# Side-chain choices in a minibinder for a pyridoxamine 5'-phosphate oxidase domain protein

The starting design is a 79-residue minibinder that lays two helices against its target, a pyridoxamine 5'-phosphate oxidase N-terminal domain-containing protein.

Target sequence: MVMTDEMMKAVENDLVFFATSTADGVPNVVPIGFAKPIDSEHILIVDNYMHKTHENLEKNPEAALVVKDAKKCPYQFKGKVEIFESGKIFDDAVEWVTNVMSKQPKAAMLMTVEKIYSVQPGPDAGKQVD

Starting design: GEEIYEVPVTMQNGEKAIVVIIARDGKIVLMMVDRGDRIDYAASPEGDDEVNNEFIMYYLRRIKPEDRKEVKEIVTKNQ

Here is the predicted structure of the unmutated complex.
């Protein structure tokens, strides 16, 4: 699944909401302060202060993400998340966060986008667009 | 104690704003981004810690990089 340039720009520059769940389906949704695509198939999400979100992802890698401004980005992204606590992806997350604030990230969450759905009202609402 | 900070900034979209931060005992208990015609609340005393911190980080990223330093220092000092 491939994000367009407009999708990628929106994910990086607008407020995003990130959904996870426990293994038995209890949902959680939070805003994300540090999220950006690293390429057309992967979104980096940095764990600085995660609690329930991190715990969920340790037991259930499924996640969903939407951008707040649906006029700009009327899409729902779904996929699986890998957690990195060392290595290049983690080091890149540390560099990004420490250029903005002095917080040392706890982990880097890499979401692989598997499905993209339209959430634009109209005849295509809810359809998978990739 | 309690410390109150008022920091004029330019946001990445060019809008002028004042970031108001109230810190108590080394913790941010209130953060507002006052854009004149509206005020965004990035943190509140009754807010969930994870949600407050994610919003603080989001708004910090939305300040122009050259105007970020003072707000960054206040946020870092009160973590």
């Amino acid at each position: 699944m491939v994000m367009t340039d407009e999708m990628m720009k929106a994910v990086e520059n607008d407020l995003v909401f990130f959904a996870t769940s426990t293994a038995d389906g209890v949902p959680n949704v939070v805003p994300i302060g540090f999220a950006k695509p690293i390429d057309s198939e992967h979104i980096l999400i940095v764990d600085n202060y995660m609690h329930k979100t991190h715990e969920n992802l340790e037991k259930n890698p499924e996640a969903a993400l939407v951008v707040k401004d649906a006029k700009k980005c009327p899409y729902q992204f779904k996929g699986k998340v890998e957690i990195f606590e060392s290595g290049k992806i983690f080091d890149d997350a540390v560099e990004w966060v420490t250029n903005v604030m002095s917080k040392q990230p706890k982990a880097a969450m890499l979401m692989t986008v598997e499905k993209i759905y339209s959430v634009q009202p109209g005849p295509d609402a809810g359809k998978q667009v990739d | 104690g309690e410390e109150i900070y008022e920091v004029p900034v330019t946001m990445q979209n060019g809008e002028k704003a004042i970031v108001v931060i109230i810190a108590r005992d080394g913790k941010i208990v209130l953060m507002m981004v006052d854009r004149g015609d509206r005020i965004d609340y990035a943190a509140s005393p009754e807010g969930d810690d994870e949600v407050n911190n994610e919003f603080i980080m989001y708004y910090l990223r939305r300040i122009k990089p050259e105007d970020r330093k003072e707000v960054k220092e206040i946020v870092t000092k009160n973590q």

The binder's first helix supplies most of the interface, crossing the target's Pro31 to Phe34 stretch and reaching the loops around Leu15 and Tyr49. Its second helix rests beside target Val100, Met101 and Ser102. Every structure and effect here comes from computer prediction and has no experimental confirmation.

Each candidate is made from the best design so far, called the template, and compared with it. Mutations always refer to the binder.

## 1. E50A

Q: Could E50A cost the binder some of its predicted grip on the target?

A: No, the modelled grip stays about the same, and the template is kept. In the first helix, Glu50 touches target Met50 and hydrogen-bonds to target Thr53 and the His51 backbone. Alanine gives these up and only grazes target Tyr49, so the bonds appear to contribute little.

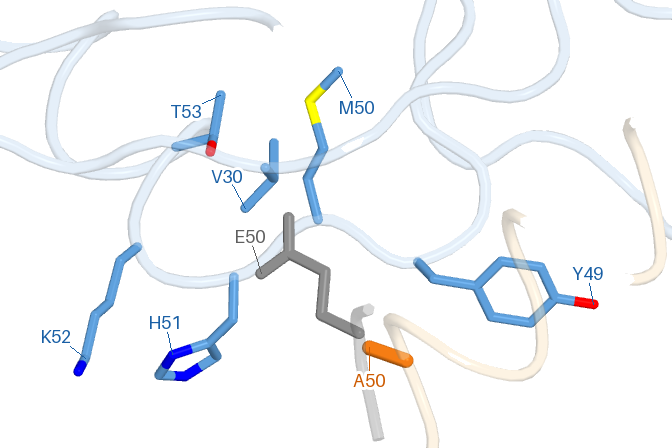
E50A near target Tyr49, Met50, His51 and Thr53, with the old side chain gray, the new one orange and target residues blue. Each close-up shows one of several predicted models, with close polar atoms joined by dashes; the discussion ignores those that don't recur across predictions.

## 2. K72V

Q: Does the K72V candidate show enhanced predicted affinity over the template?

A: Yes, predicted affinity is enhanced, and K72V is carried forward. Lys72, in the second helix, lies against target Val100 and Met101, while valine meets only Met101. A compact, uncharged side chain probably suits this nonpolar patch better than a long, charged one.

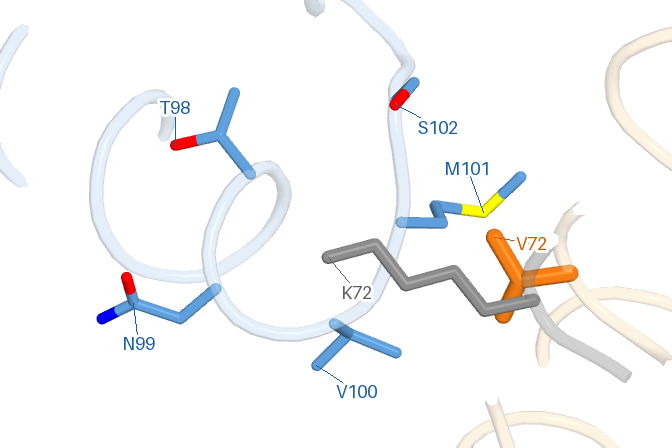
K72V beside target Val100, Met101 and Ser102.

## 3. N53T

Q: Can the N53T candidate be expected to out-bind the template?

A: No, it is predicted to fall short and is set aside. Asparagine and threonine both rest against target Tyr49, so the contacts do not explain the loss. Threonine branches close to the backbone, which may sit poorly in the first helix.

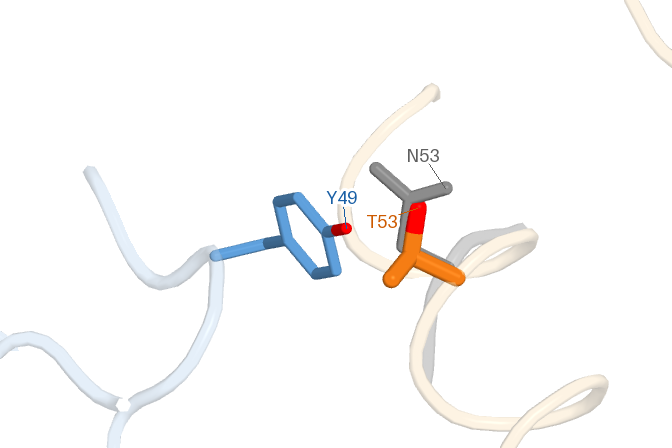
N53T next to target Tyr49.

## 4. Y58V and R61E

Q: Is predicted binding diminished in the candidate with Y58V and R61E?

A: Yes, predicted binding is greatly diminished, and neither mutation is kept. In the template's first helix, Tyr58 covers target Asp14 and Leu15. Arg61 lies against target Phe34 and Trp96 and hydrogen-bonds to the target backbone at Glu12 and Gly33. The candidate cannot be placed reliably on the target, so its contacts are unknown. Losing the ring and reversing the charge could each contribute.

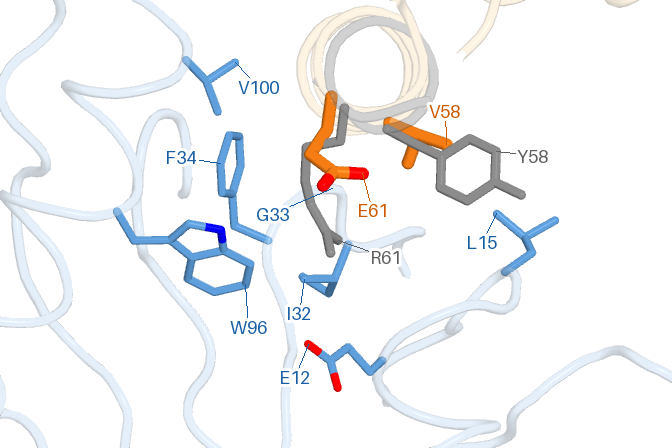
Y58V and R61E with target Glu12, Leu15, Gly33, Phe34 and Trp96.

## 5. R68Y

Q: Could R68Y loosen the binder's modelled grip?

A: Yes, the modelled grip loosens, so Arg68 stays. This second-helix arginine leans on target Val100. Tyrosine trades that contact for a hydrogen bond to the target's Asn99 backbone, and binder Arg62 stops resting against target Asn13. The new bond apparently does not repay the lost packing.

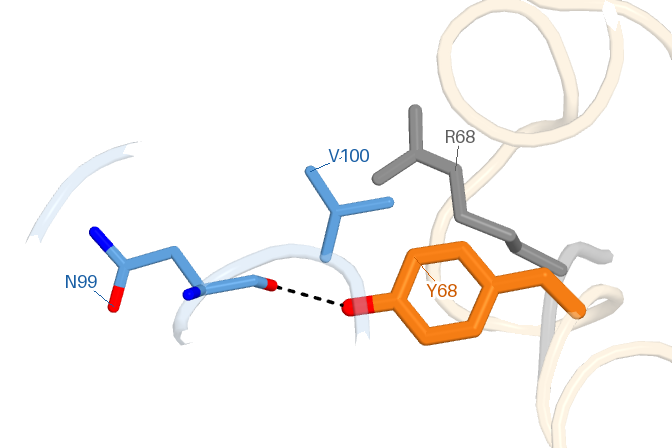
R68Y beside target Asn99 and Val100.

## 6. R61V

Q: Does R61V enhance computed affinity over the template?

A: No, computed affinity is diminished, and the template stands. Valine still touches target Phe34 but loses arginine's reach to Trp96 and its bonds to the Glu12 and Gly33 backbone. Binder Met57 also parts from target Asn48, and binder Arg62 loses its packing against target Asn13. A short, nonpolar side chain seems unable to serve a site offering backbone oxygens.

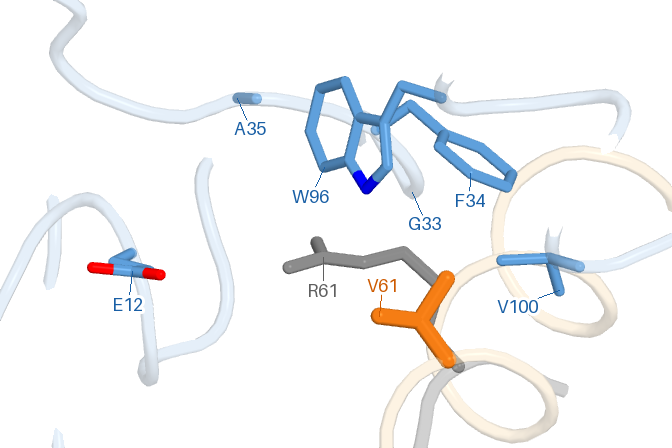
R61V among target Glu12, Gly33, Phe34 and Trp96.

## 7. R61K

Q: Can the R61K candidate out-bind the template in the prediction?

A: No, its predicted binding falls short, so Arg61 remains. Lysine keeps the positive charge, the bond to target Gly33 and the contact with Phe34, but misses target Glu12 and Trp96. Charge alone appears insufficient: arginine's flat guanidinium group can bridge separate acceptors and lie against aromatic rings.

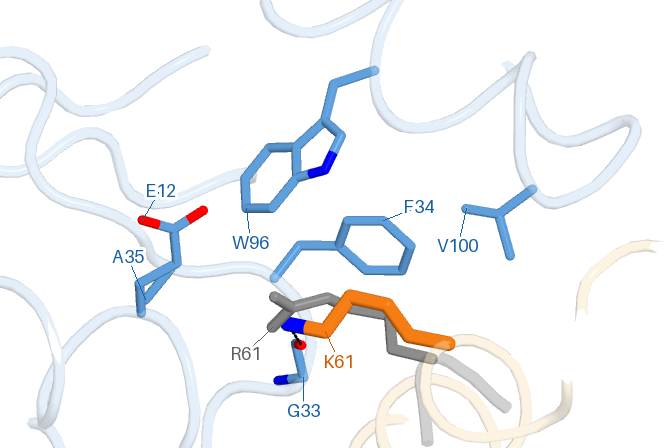
R61K among target Glu12, Gly33, Phe34 and Trp96.

## 8. E54Q

Q: Is computed binding diminished in the E54Q candidate?

A: Yes, computed binding is diminished, and Glu54 stays in the first helix. Both side chains fit against target Pro31 and Ile32 and bond to the Gly33 backbone, and binder Arg61 even gains contact with target Val100. The contacts leave the loss unexplained, though a charged carboxylate may accept the backbone hydrogen bond better than an amide.

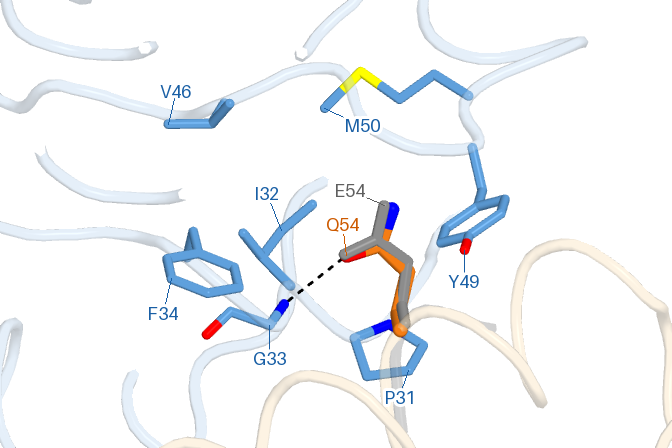
E54Q against target Pro31, Ile32 and Gly33.

## 9. Y58Q

Q: Could Y58Q cost the binder some of its expected grip?

A: Yes, the grip is predicted to loosen, so Tyr58 stays. Glutamine leaves target Asp14, keeps Leu15, reaches Ile32 and Gly33, and bonds to the target backbone at Val16 and Ile32. Binder Glu54 gains a bond to the target's Tyr49 backbone, binder Phe55 shifts from target Leu15 to Phe17, and binder Arg62 loses its packing against target Asn13. The added polar bonds seem a poor substitute for the broad ring.

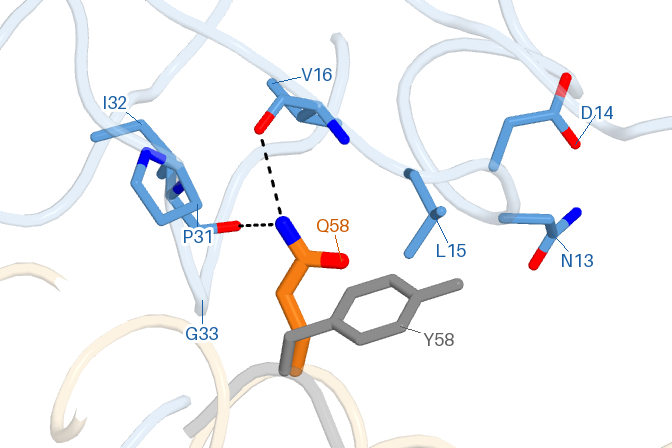
Y58Q with target Asp14, Leu15, Val16, Ile32 and Gly33.

## 10. M57D and L60I

Q: Does the candidate with M57D and L60I show enhanced predicted affinity?

A: Yes, predicted affinity is enhanced, and both first-helix mutations join the template. Met57 touches target Phe34, Asn48, Tyr49 and Met101; aspartate keeps Phe34 and Tyr49 and adds a hydrogen bond to Tyr49. Ile60, like leucine, meets target Met101. Binder Thr76 gains contact with target Ser102, while binder Glu50 leaves target Met50. The new bond may help, but neither mutation can take the credit alone.

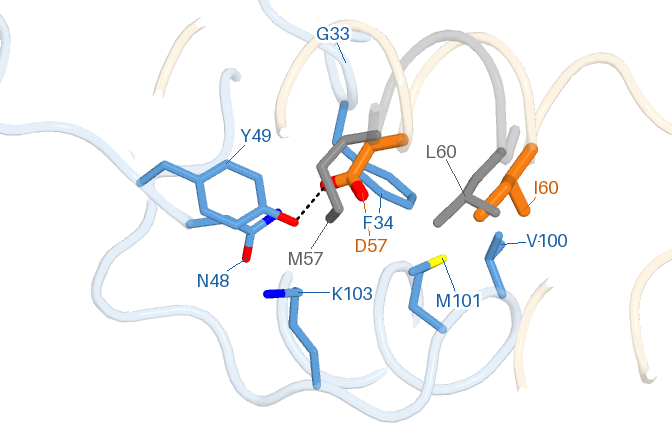
M57D and L60I with target Phe34, Asn48, Tyr49 and Met101.

## 11. E50Y

Q: Can the E50Y candidate be expected to out-bind the template?

A: No, it is predicted to fall short and is dropped. Glu50 now rests against target Tyr49, whereas tyrosine finds no stable partner. Binder Val51 also loses target Pro31, and binder Thr76 loses target Ser102. Since alanine is tolerated here in the starting design, the likelier problem is a bulky ring unsettling the fit.

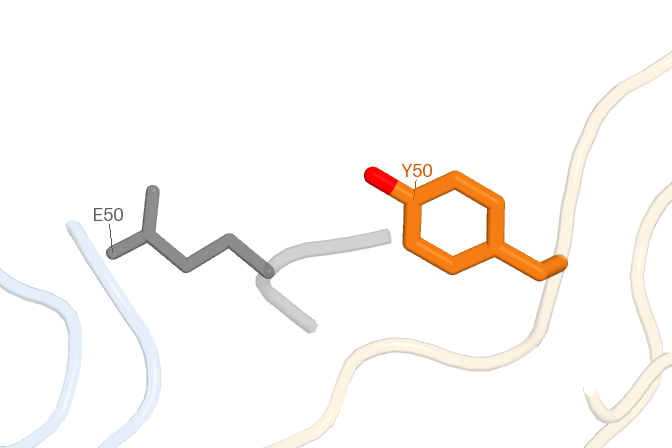
E50Y with the old binder overlaid on the new pose and no target residue near enough to draw.

## 12. E54Q and D57M

Q: Is modelled binding diminished in the candidate with E54Q and D57M?

A: Yes, modelled binding is diminished, and the template stands. Gln54 keeps glutamate's contacts with target Pro31, Ile32 and Gly33 but exchanges Tyr49 for a bond to the Asn48 backbone. Met57 regains target Asn48 and Met101 and forfeits the hydrogen bond to Tyr49. Binder Glu50 returns from target Tyr49 to Met50, His51 and Thr53, and binder Thr76 leaves target Ser102. E54Q alone is harmful in candidate 8, so the share due to D57M is uncertain.

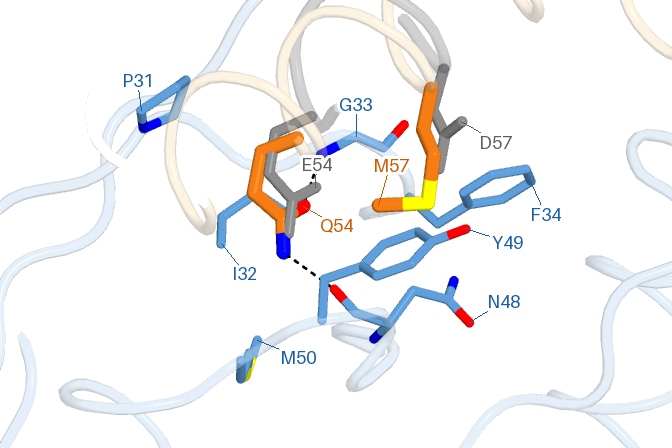
E54Q and D57M with target Pro31, Gly33, Phe34, Asn48 and Tyr49.

## 13. E54Q

Q: Could E54Q cost the binder predicted grip with Asp57 left in place?

A: Yes, the predicted grip loosens, and Glu54 is retained. Glutamine preserves the contacts with target Pro31, Ile32 and Tyr49 and the bond to Gly33, while binder Asp57 adds a bond to target Asn48. Again the contacts offer no explanation, but the same result on different templates suggests that glutamate's charge matters.

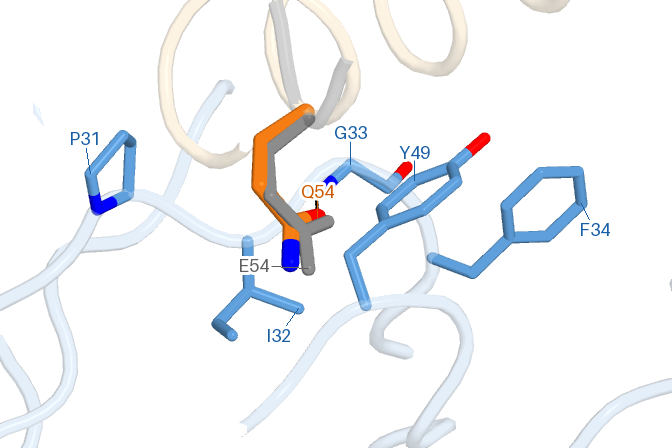
E54Q beside target Pro31, Ile32, Gly33 and Tyr49.

## 14. R62N and V72I

Q: Do R62N and V72I together enhance computed affinity?

A: No, computed affinity is comparable, and neither is adopted. Arg62, in the first helix, bonds to the backbone of target Asn13, a residue that asparagine merely brushes. Ile72 meets target Met101 as valine does, although binder Ile60 loses that partner and binder Thr76 loses target Ser102. Both mutations look tolerable, unless their effects cancel.

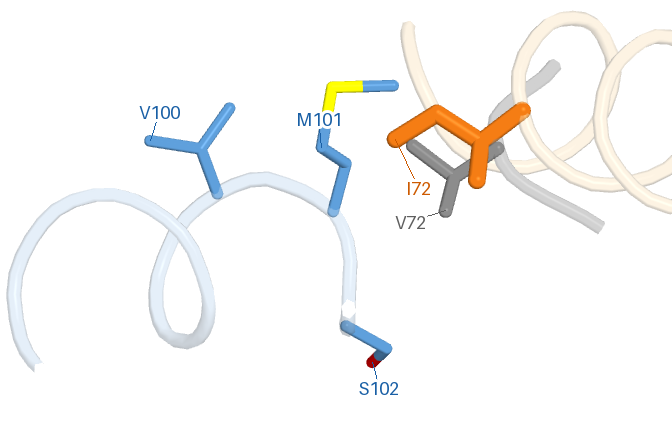
V72I beside target Val100, Met101 and Ser102.

## 15. V51I and Y58L

Q: Can the candidate with V51I and Y58L out-bind the template in the prediction?

A: No, its predicted binding falls short, and both are discarded. In the first helix, Ile51 keeps valine's contact with target Pro31. Leu58 holds target Leu15 but loses Asp14, and binder Arg62 loses its bond to target Asn13. The result fits a preference for tyrosine at position 58, although V51I may contribute.

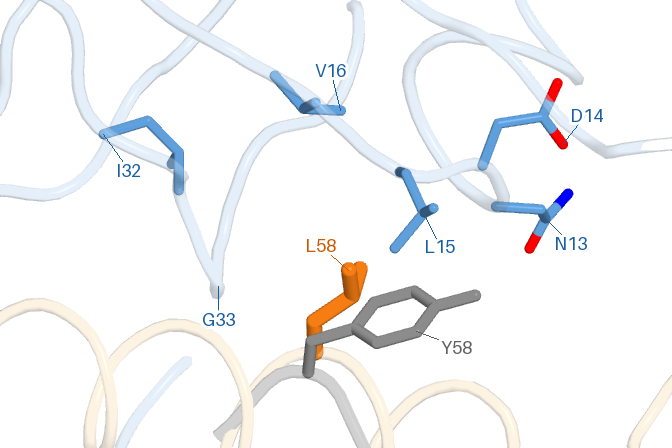
Y58L near target Asn13, Asp14 and Leu15.

## 16. T76D

Q: Is predicted binding diminished in the T76D candidate?

A: No, predicted binding is about the same, and Thr76 stays. This second-helix threonine touches target Ser102, and aspartate hydrogen-bonds to it instead. The bond may gain little because water can satisfy the same polar groups.

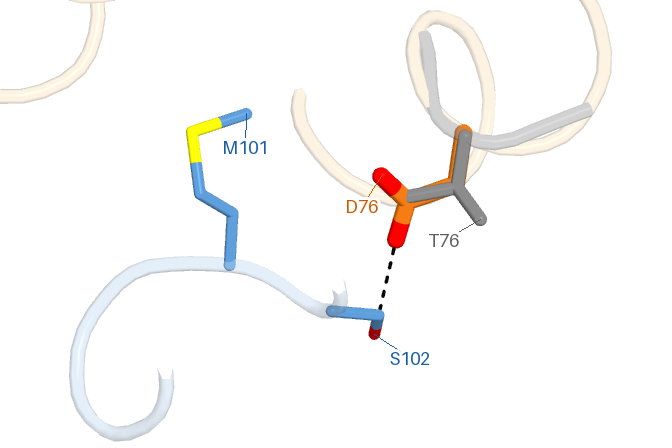
T76D next to target Met101 and Ser102.

## 17. N53D

Q: Could N53D cost the binder some of its modelled grip?

A: Yes, the modelled grip loosens, so Asn53 remains. Aspartate lies against target Tyr49 just as asparagine does, so the contacts give no reason. Another negative charge may be unwelcome among binder Glu50, Glu54 and Asp57.

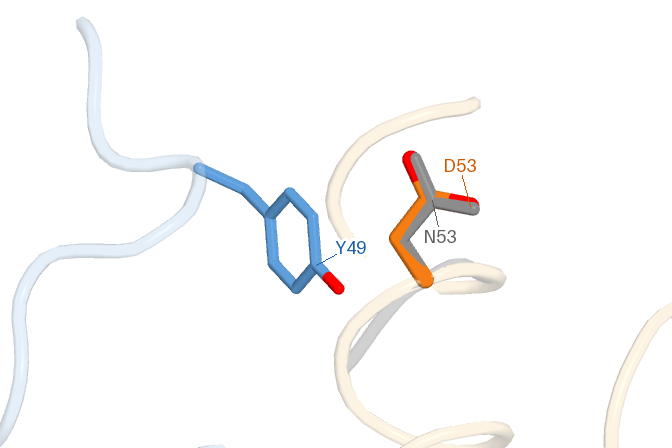
N53D next to target Tyr49.

## 18. F55L

Q: Does the F55L candidate show enhanced predicted affinity over the template?

A: Yes, predicted affinity is enhanced, and F55L is adopted. At this first-helix position, phenylalanine and leucine both contact target Leu15 and Pro31. The unchanged partners do not explain the gain, but the smaller leucine may settle more easily against them.

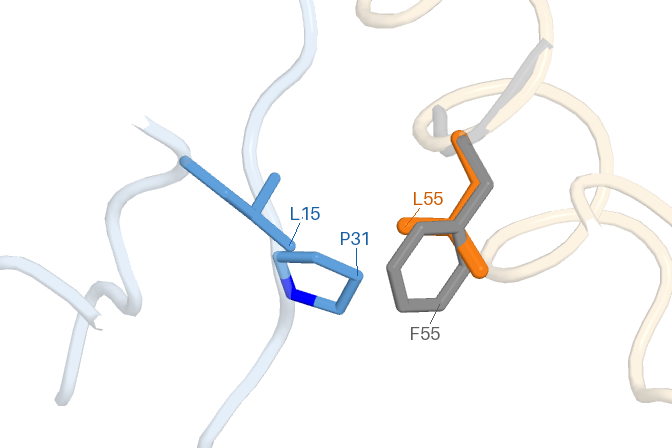
F55L against target Leu15 and Pro31.

## The best design

Candidate 18 ranks highest, combining F55L, M57D, L60I and K72V. It is predicted to bind far better than the starting design, and its interface is modelled with confidence.

Final sequence: GEEIYEVPVTMQNGEKAIVVIIARDGKIVLMMVDRGDRIDYAASPEGDDEVNNELIDYYIRRIKPEDRKEVVEIVTKNQ

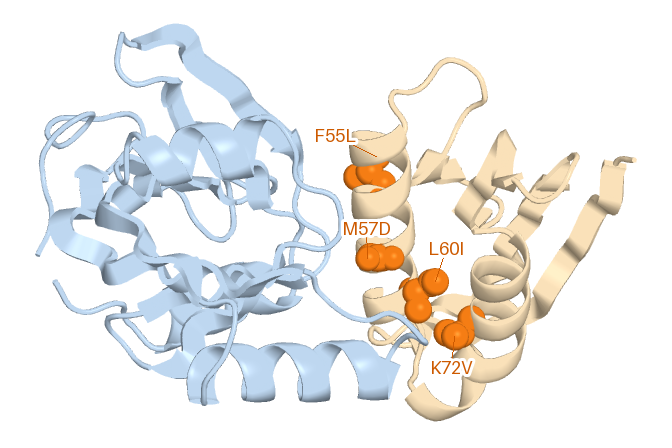
The whole final complex, with the target pale blue, the binder pale orange and side chains that differ from the start as orange spheres.

## What this target wants from a binder

The predictions favor an interface carried by Glu54, Tyr58 and Arg61 on the binder's first helix. These supply a carboxylate for the target's Gly33 backbone, an aromatic ring over target Asp14 and Leu15, and an arginine that bridges target Glu12 and Gly33 beside Phe34 and Trp96.

Around that core, they favor modest aliphatic side chains on nonpolar patches: Leu55 against target Leu15 and Pro31, and Val72 against target Met101. Binder Asp57, bonded to target Tyr49, and binder Ile60 are favored as a pair. Binder Asn53 and Arg68 outrank the replacements tried, while positions 62 and 76 appear more forgiving.

The predictions argue against neutralizing binder Glu54, shortening Tyr58 or Arg61, placing tyrosine at 50 or 68, and placing threonine or aspartate at 53. An extra hydrogen bond alone is no assurance of better predicted binding.